Sequence changes in a minibinder against a bacterial BrnT family toxin

The target was a bacterial toxin of the BrnT family.

Target sequence: MRIKDFIWHDDTVTHIQKEHGVEPEEVEEVFTQRYLLIKAKYGRYNAMGYTINGRLLSVVFEYKGKGNIEIVTARDMSKKERKYFKKRWGGEV

Starting minibinder: QQYEVEIVEPEDPEAARAEMLRLRAERRRNGGPPYRLVNEPRPPPREELAAGGEPPPGYPQVEAERQARAIFSALAAEEESQ

Computed backbone of the complex, before any changes:
């Protein structure tokens, strides 16, 4: 799939800012570079990757067609997620 | 349960980053947030509303985070079992 734009609802923005200290801009950065994509149920996807400043995020989104994705939530990767991600990404662990 | 895992590379990461930054600047100049914010209602999830109820507080974010943790746990276990 090719991602062209991001759709944000206010409740998602408020949630990730307040609960996880994550800004929408940081989330969008993940998709400008290499990332892991995991297909989930009901048209949802998980993406794991880096922000431009090197923060490691786990992002849940839905594909809306024509390159548009709707972000459902995003947070920092857990310790276990980082270990899995780095193993798949570059084999360092 | 198996999940499809893929490494994705944007076709032109430099161009993708440039376009992202251009849009941020344009949105800021227009007085809004640096992202596309919509006021459209979300459709309810089929599974969560099978009983005809209202979505719980913090939905869909909290539910999605729980499912993501479950997916990752399954992926991690699969890697170890090889």
């Amino acid at each position: 799939m090719r991602i062209k734009d991001f759709i944000w609802h206010d409740d998602t923005v408020t949630h990730i800012q307040k609960e996880h200290g994550v800004e929408p801009e940081e989330v969008e950065e993940v998709f400008t570079q290499r990332y892991l994509l995991i297909k989930a149920k009901y048209g949802r996807y998980n993406a794991m990757g880096y922000t431009i400043n090197g923060r490691l995020l786990s992002v849940v989104f839905e594909y809306k067609g024509k390159g548009n994705i709707e972000i459902v939530t995003a947070r920092d990767m857990s310790k276990k997620e980082r270990k899995y991600f780095k193993k798949r990404w570059g084999g360092e662990v | 349960q198996q999940y499809e895992v893929e490494i994705v590379e944007p076709e032109d990461p430099e161009a993708a980053r440039a376009e992202m930054l251009r849009l941020r600047a344009e949105r800021r100049r227009n007085g809004g947030p640096p992202y596309r914010l919509v006021n459209e209602p979300r459709p309810p999830p089929r599974e969560e509303l099978a009983a005809g109820g209202e979505p719980p507080p913090g939905y869909p974010q909290v539910e999605a985070e729980r499912q993501a943790r479950a997916i990752f746990s399954a992926l991690a276990a699969e890697e170890e079992s090889q």

All structures, and whether each change raised or lowered binding, were computed and not checked by experiment.

The first step was Q61N, in the binder's second helix, and predicted binding was stronger. Gln61 had hydrogen-bonded to target Asp11 and Thr12 and rested against His15 and Thr73. Asn61 kept Thr12 and His15, gave up the others and formed a hydrogen bond to the backbone of target Val72, suggesting that the shorter amide fitted better. Binder Arg46 and Glu48 also gained contact with target Tyr42. This design became the current lead.

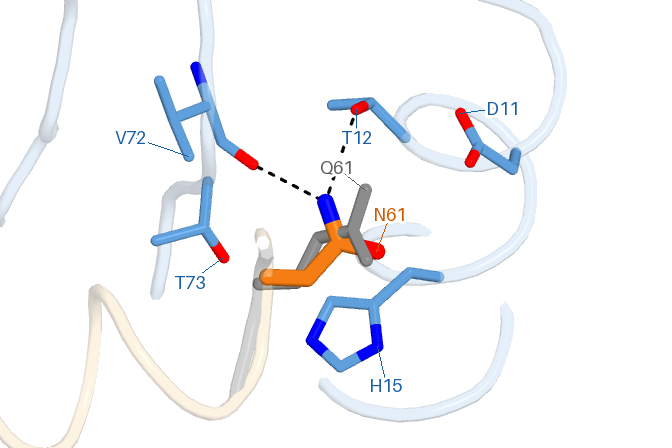
Q61N with target Asp11, Thr12, His15, Val72 and Thr73, showing the old side chain in gray, the new in orange and target residues in blue. Only one of the repeated predictions is pictured each time, with dashes for its possible hydrogen bonds; the text goes by what most predictions agree on, which may be fewer bonds.

F72V/A76L, in the same helix, was expected to enhance affinity. Binder Phe72 had touched target Glu81, and valine touched Lys80 as well. Ala76 had lacked a steady partner, whereas leucine lay against target Lys80, Lys83 and Tyr84, plausibly covering the aromatic ring and the nonpolar stems of the lysines. Neither change was tested alone, and both joined Asn61 in the current lead.

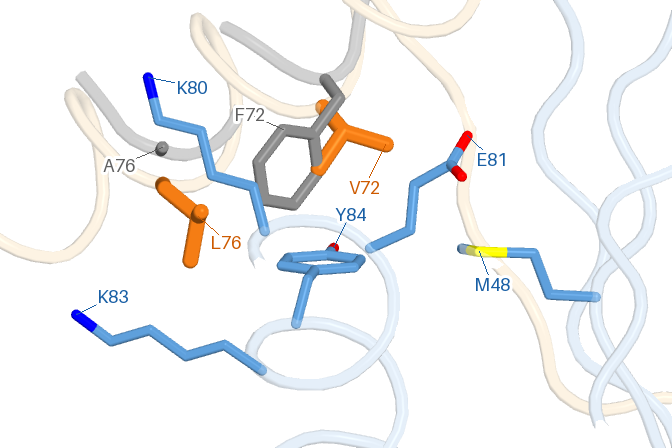
F72V/A76L with target Met48, Lys80, Glu81, Lys83 and Tyr84.

With R42L, in the binder's long loop, the modelled interaction got weaker. Arg42 had formed salt bridges with target Asp11 and Glu70 and a hydrogen bond to Thr12. Leucine stayed against target His9, touched Glu70 and Val72, and bonded to Asp11 through its backbone. These contacts apparently could not replace a positive charge between acidic groups, and the change was dropped.

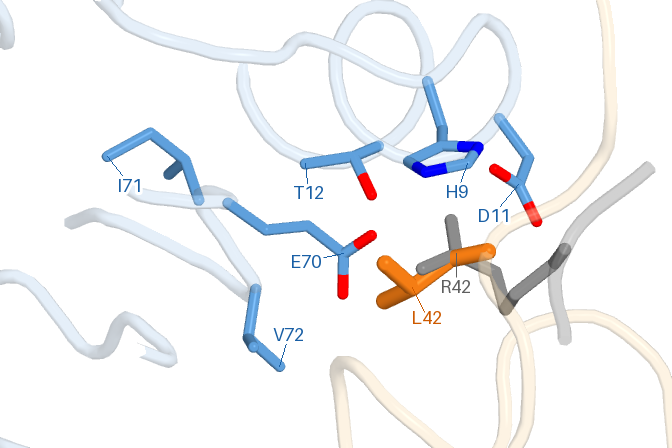
R42L with target His9, Asp11, Thr12, Glu70 and Val72.

P45T, further along the loop, had a negative predicted effect and was not kept. Neither residue had a steady target contact, but binder Glu48 and Leu49 lost touch with target Tyr42. The rigid proline may have helped shape the loop, although the contacts did not establish a cause.

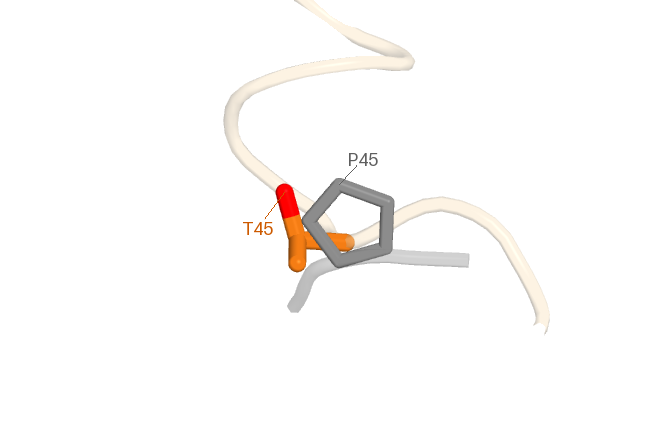
P45T, with no target residue near enough to be drawn.

Predicted binding was weaker after L75E, in the second helix. Binder Leu75 had nestled against target Ile38 and Tyr84. Glutamate gained a hydrogen bond to Tyr84 and a salt bridge with target Arg88 but left Ile38. Placing a charge on this hydrophobic patch probably cost more than the new bonds returned, and leucine stayed.

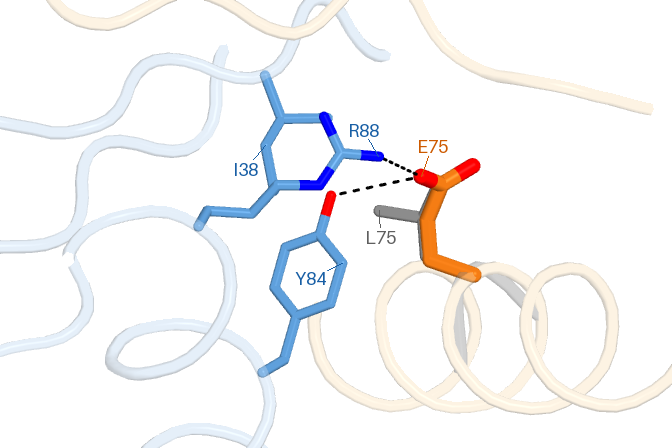
L75E with target Ile38, Tyr84 and Arg88.

E79L, a helical turn away, left predicted binding about the same. Binder Glu79 had formed a salt bridge with target Lys87, while leucine lay against Lys87 and Tyr84. The nonpolar contact seemed to offset the lost charge pair, and the current lead stood.

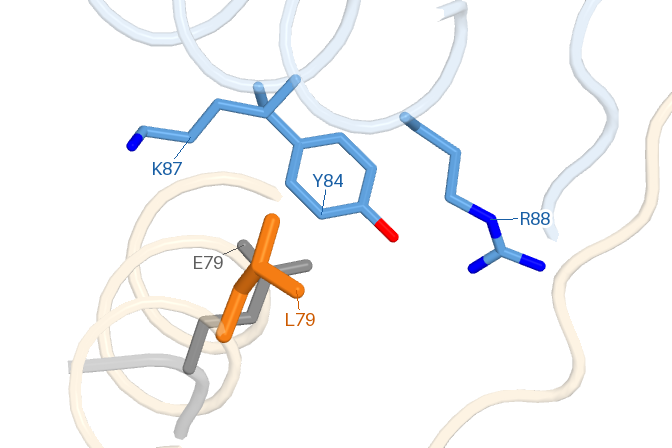
E79L with target Tyr84, Lys87 and Arg88.

The predicted effect of Q67E, also in the second helix, was neutral. Binder Gln67 had hydrogen-bonded to target Arg44, whereas glutamate only grazed target Lys41. That bond appeared dispensable, and the added charge found no firm partner. The change was not adopted.

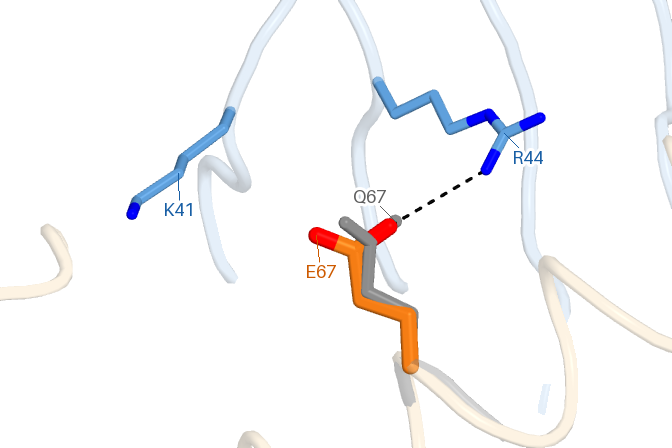
Q67E with target Lys41 and Arg44.

The loop pair N39D/R42L was expected to reduce affinity and was discarded. Binder position 39 had no steady partner as either residue, while Leu42 again lacked the salt bridges to target Asp11 and Glu70. Since R42L alone had been unfavorable, it was the likely cause.

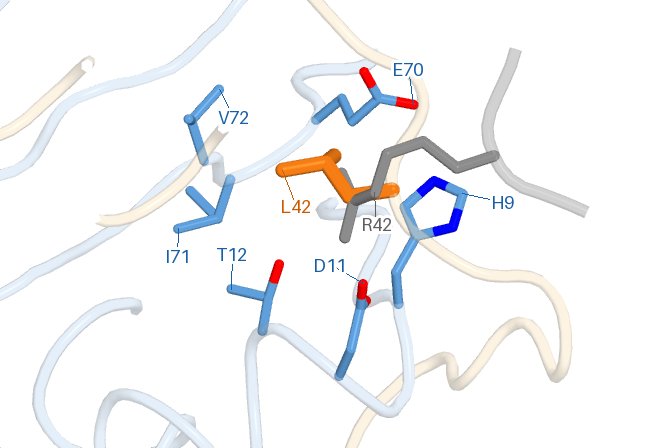
R42L, from N39D/R42L, with target His9, Asp11, Thr12 and Glu70.

The modelled interaction also weakened with R36F/P60M. In the binder's loop, Phe36 kept the backbone hydrogen bond to target Trp8 but traded arginine's salt bridge with Asp5 for contact with Ile7. In the second helix, Pro60 had sat against target Val72, which methionine scarcely reached. Either loss could have mattered, and neither change was retained.

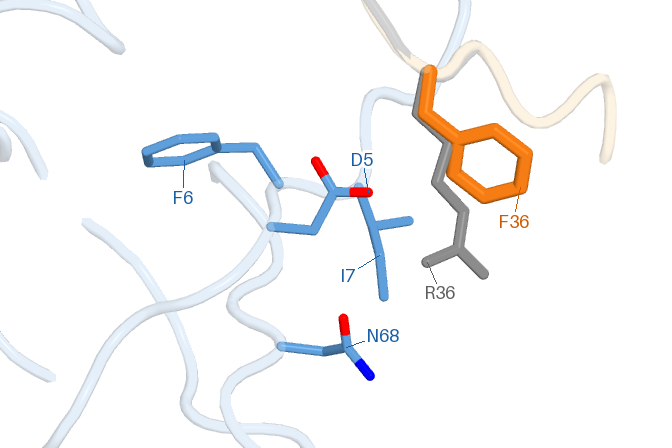
R36F, from R36F/P60M, with target Asp5, Phe6, Ile7 and Asn68.

For L23R/R42L, the predicted effect was negative. Leu23, in the binder's first helix, had no steady contact, and arginine there hydrogen-bonded to the backbone of target Lys4. This evidently did not make up for losing the salt bridges of binder Arg42, and the pair was set aside.

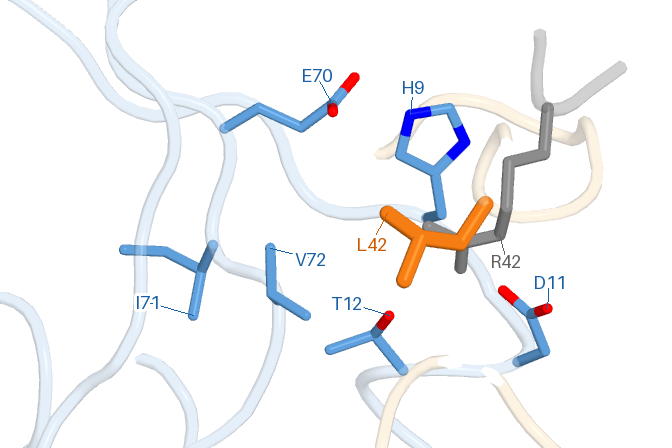
R42L, from L23R/R42L, with target His9, Asp11, Thr12 and Glu70.

E40Y/E65D made little difference to predicted binding and was not carried forward. Binder Glu40 had only brushed target His9, to which Tyr40 bonded through its backbone. In the second helix, Asp65 preserved glutamate's hydrogen bonds to target His15, His20 and Thr73, lost its packing against His20 and added a salt bridge with Arg75. A shorter acid therefore seemed able to serve this polar site. Binder Glu48 and Leu49 again left target Tyr42, so that loss did not always signal weaker predicted binding.

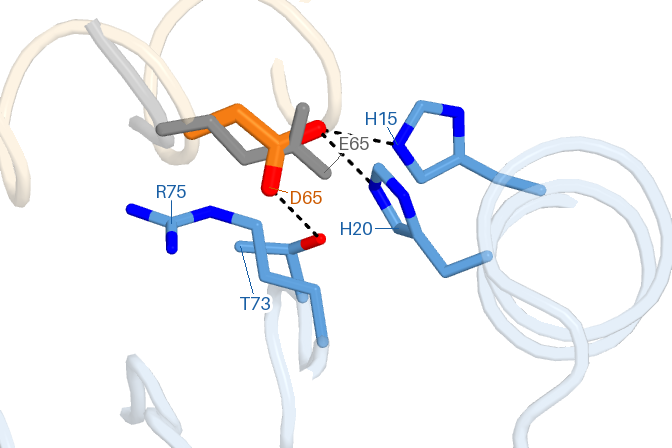
E65D, from E40Y/E65D, with target His15, His20, Thr73 and Arg75.

R42L/A77K gave weaker predicted binding and was rejected. Position 77, in the binder's second helix, made no steady target contact as alanine or lysine. The missing salt bridges from binder position 42 to target Asp11 and Glu70 again offered the simplest explanation.

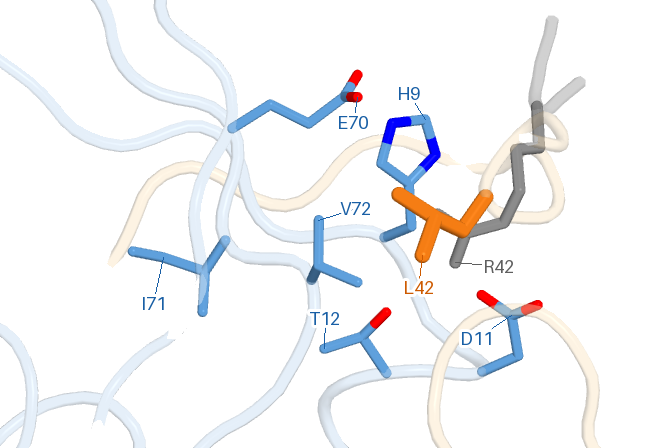
R42L, from R42L/A77K, with target His9, Asp11, Thr12 and Glu70.

R42N/E65Y was expected to reduce affinity sharply. Of arginine's partners, binder Asn42 kept only target His9. Binder Tyr65 rested on target Thr73 without the hydrogen bonds that glutamate had made to His15, His20 and Thr73, and binder Asn61 lost its bond to target Thr12. Disrupting both polar networks together probably explained the size of the drop, though their shares could not be separated. The current lead was unchanged.

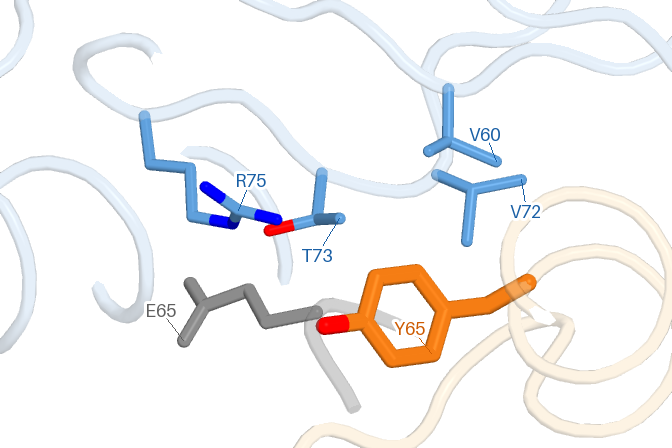
E65Y, from R42N/E65Y, with target Val60, Val72, Thr73 and Arg75, and the old binder laid onto the new pose.

L23R on its own left the modelled interaction essentially as strong as before and was not kept. Where binder Leu23 had lacked a partner, arginine formed a salt bridge with target Asp5. Binder Arg27 and Arg36 already paired with that aspartate, so another positive charge may have been redundant.

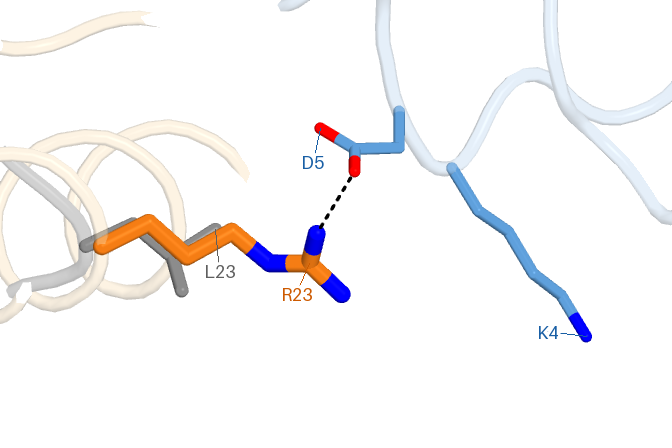
L23R with target Lys4 and Asp5.

With E48L/N61Y, the predicted effect was negative. Binder position 48, in the loop, touched target Tyr42 as either residue. Tyr61 hydrogen-bonded to target Asp11 and the backbone of Thr12 but lost asparagine's bond to the Val72 backbone, and binder Arg42 lost its salt bridge with Asp11. The bulky ring may have disturbed this polar site, although it was not tested alone. Both changes were dropped.

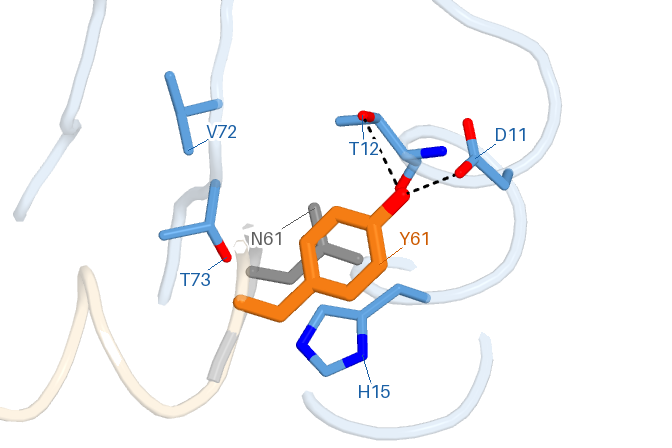
N61Y, from E48L/N61Y, with target Asp11, Thr12, His15, Val72 and Thr73.

R36K had no appreciable effect on predicted binding and was not adopted. Lysine kept the binder loop's backbone hydrogen bond to target Trp8 but lost the salt bridge with Asp5. That bridge thus appeared nonessential, and its loss alone was unlikely to explain the R36F/P60M result.

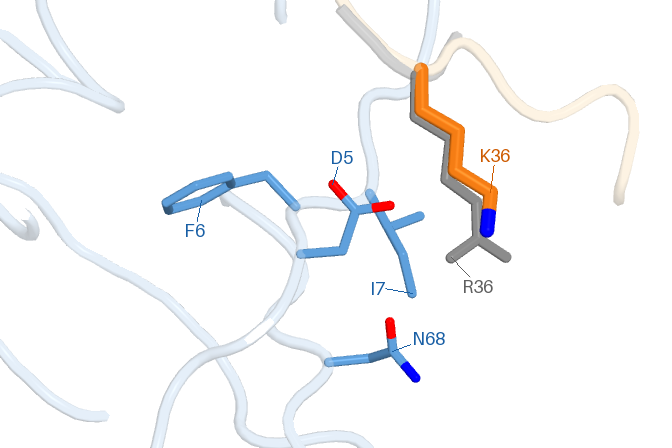
R36K with target Asp5, Phe6, Ile7 and Asn68.

The best design overall carried Q61N/F72V/A76L. Its predicted binding was much stronger than that of the starting design, and its interface was modelled with confidence.

Final sequence: QQYEVEIVEPEDPEAARAEMLRLRAERRRNGGPPYRLVNEPRPPPREELAAGGEPPPGYPNVEAERQARAIVSALLAEEESQ

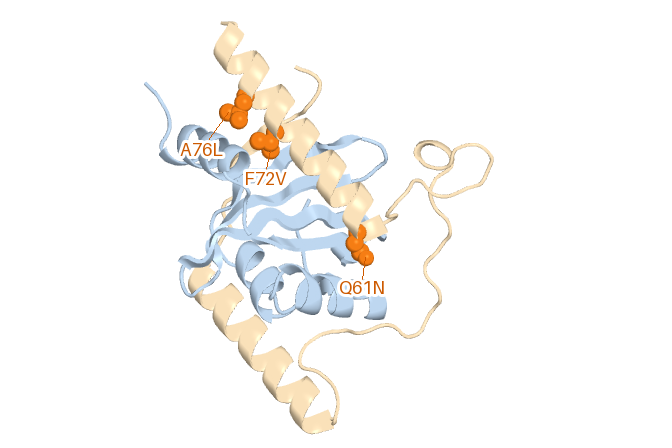
The whole final complex, with the target in pale blue, the binder in pale orange and side chains that differ from the start as orange spheres.

Taken together, the predictions favored a binder with arginine at position 42 to bridge target Asp11 and Glu70, a small amide at 61 to reach target Thr12 and the Val72 backbone, and an acid at 65 for target His15, His20 and Thr73. Further along the second helix, they favored leucine at 75 against target Ile38 and Tyr84, and valine at 72 together with leucine at 76 over target Lys80, Glu81, Lys83 and Tyr84. Backbone pairing of binder residues 4, 6 and 8 with target Lys39, Leu37 and Tyr35, and of binder 36 and 38 with target Trp8, persisted in the best design, though its contribution was not tested.

The substitutions tried singly at binder positions 23, 36, 67 and 79 were tolerated without predicted gain. The predictions argued against an uncharged residue at 42, an acid at 75 and threonine in place of Pro45. Less certainly, because they came only in pairs, they also disfavored tyrosine at 61 or 65 and the combination of Phe36 with Met60.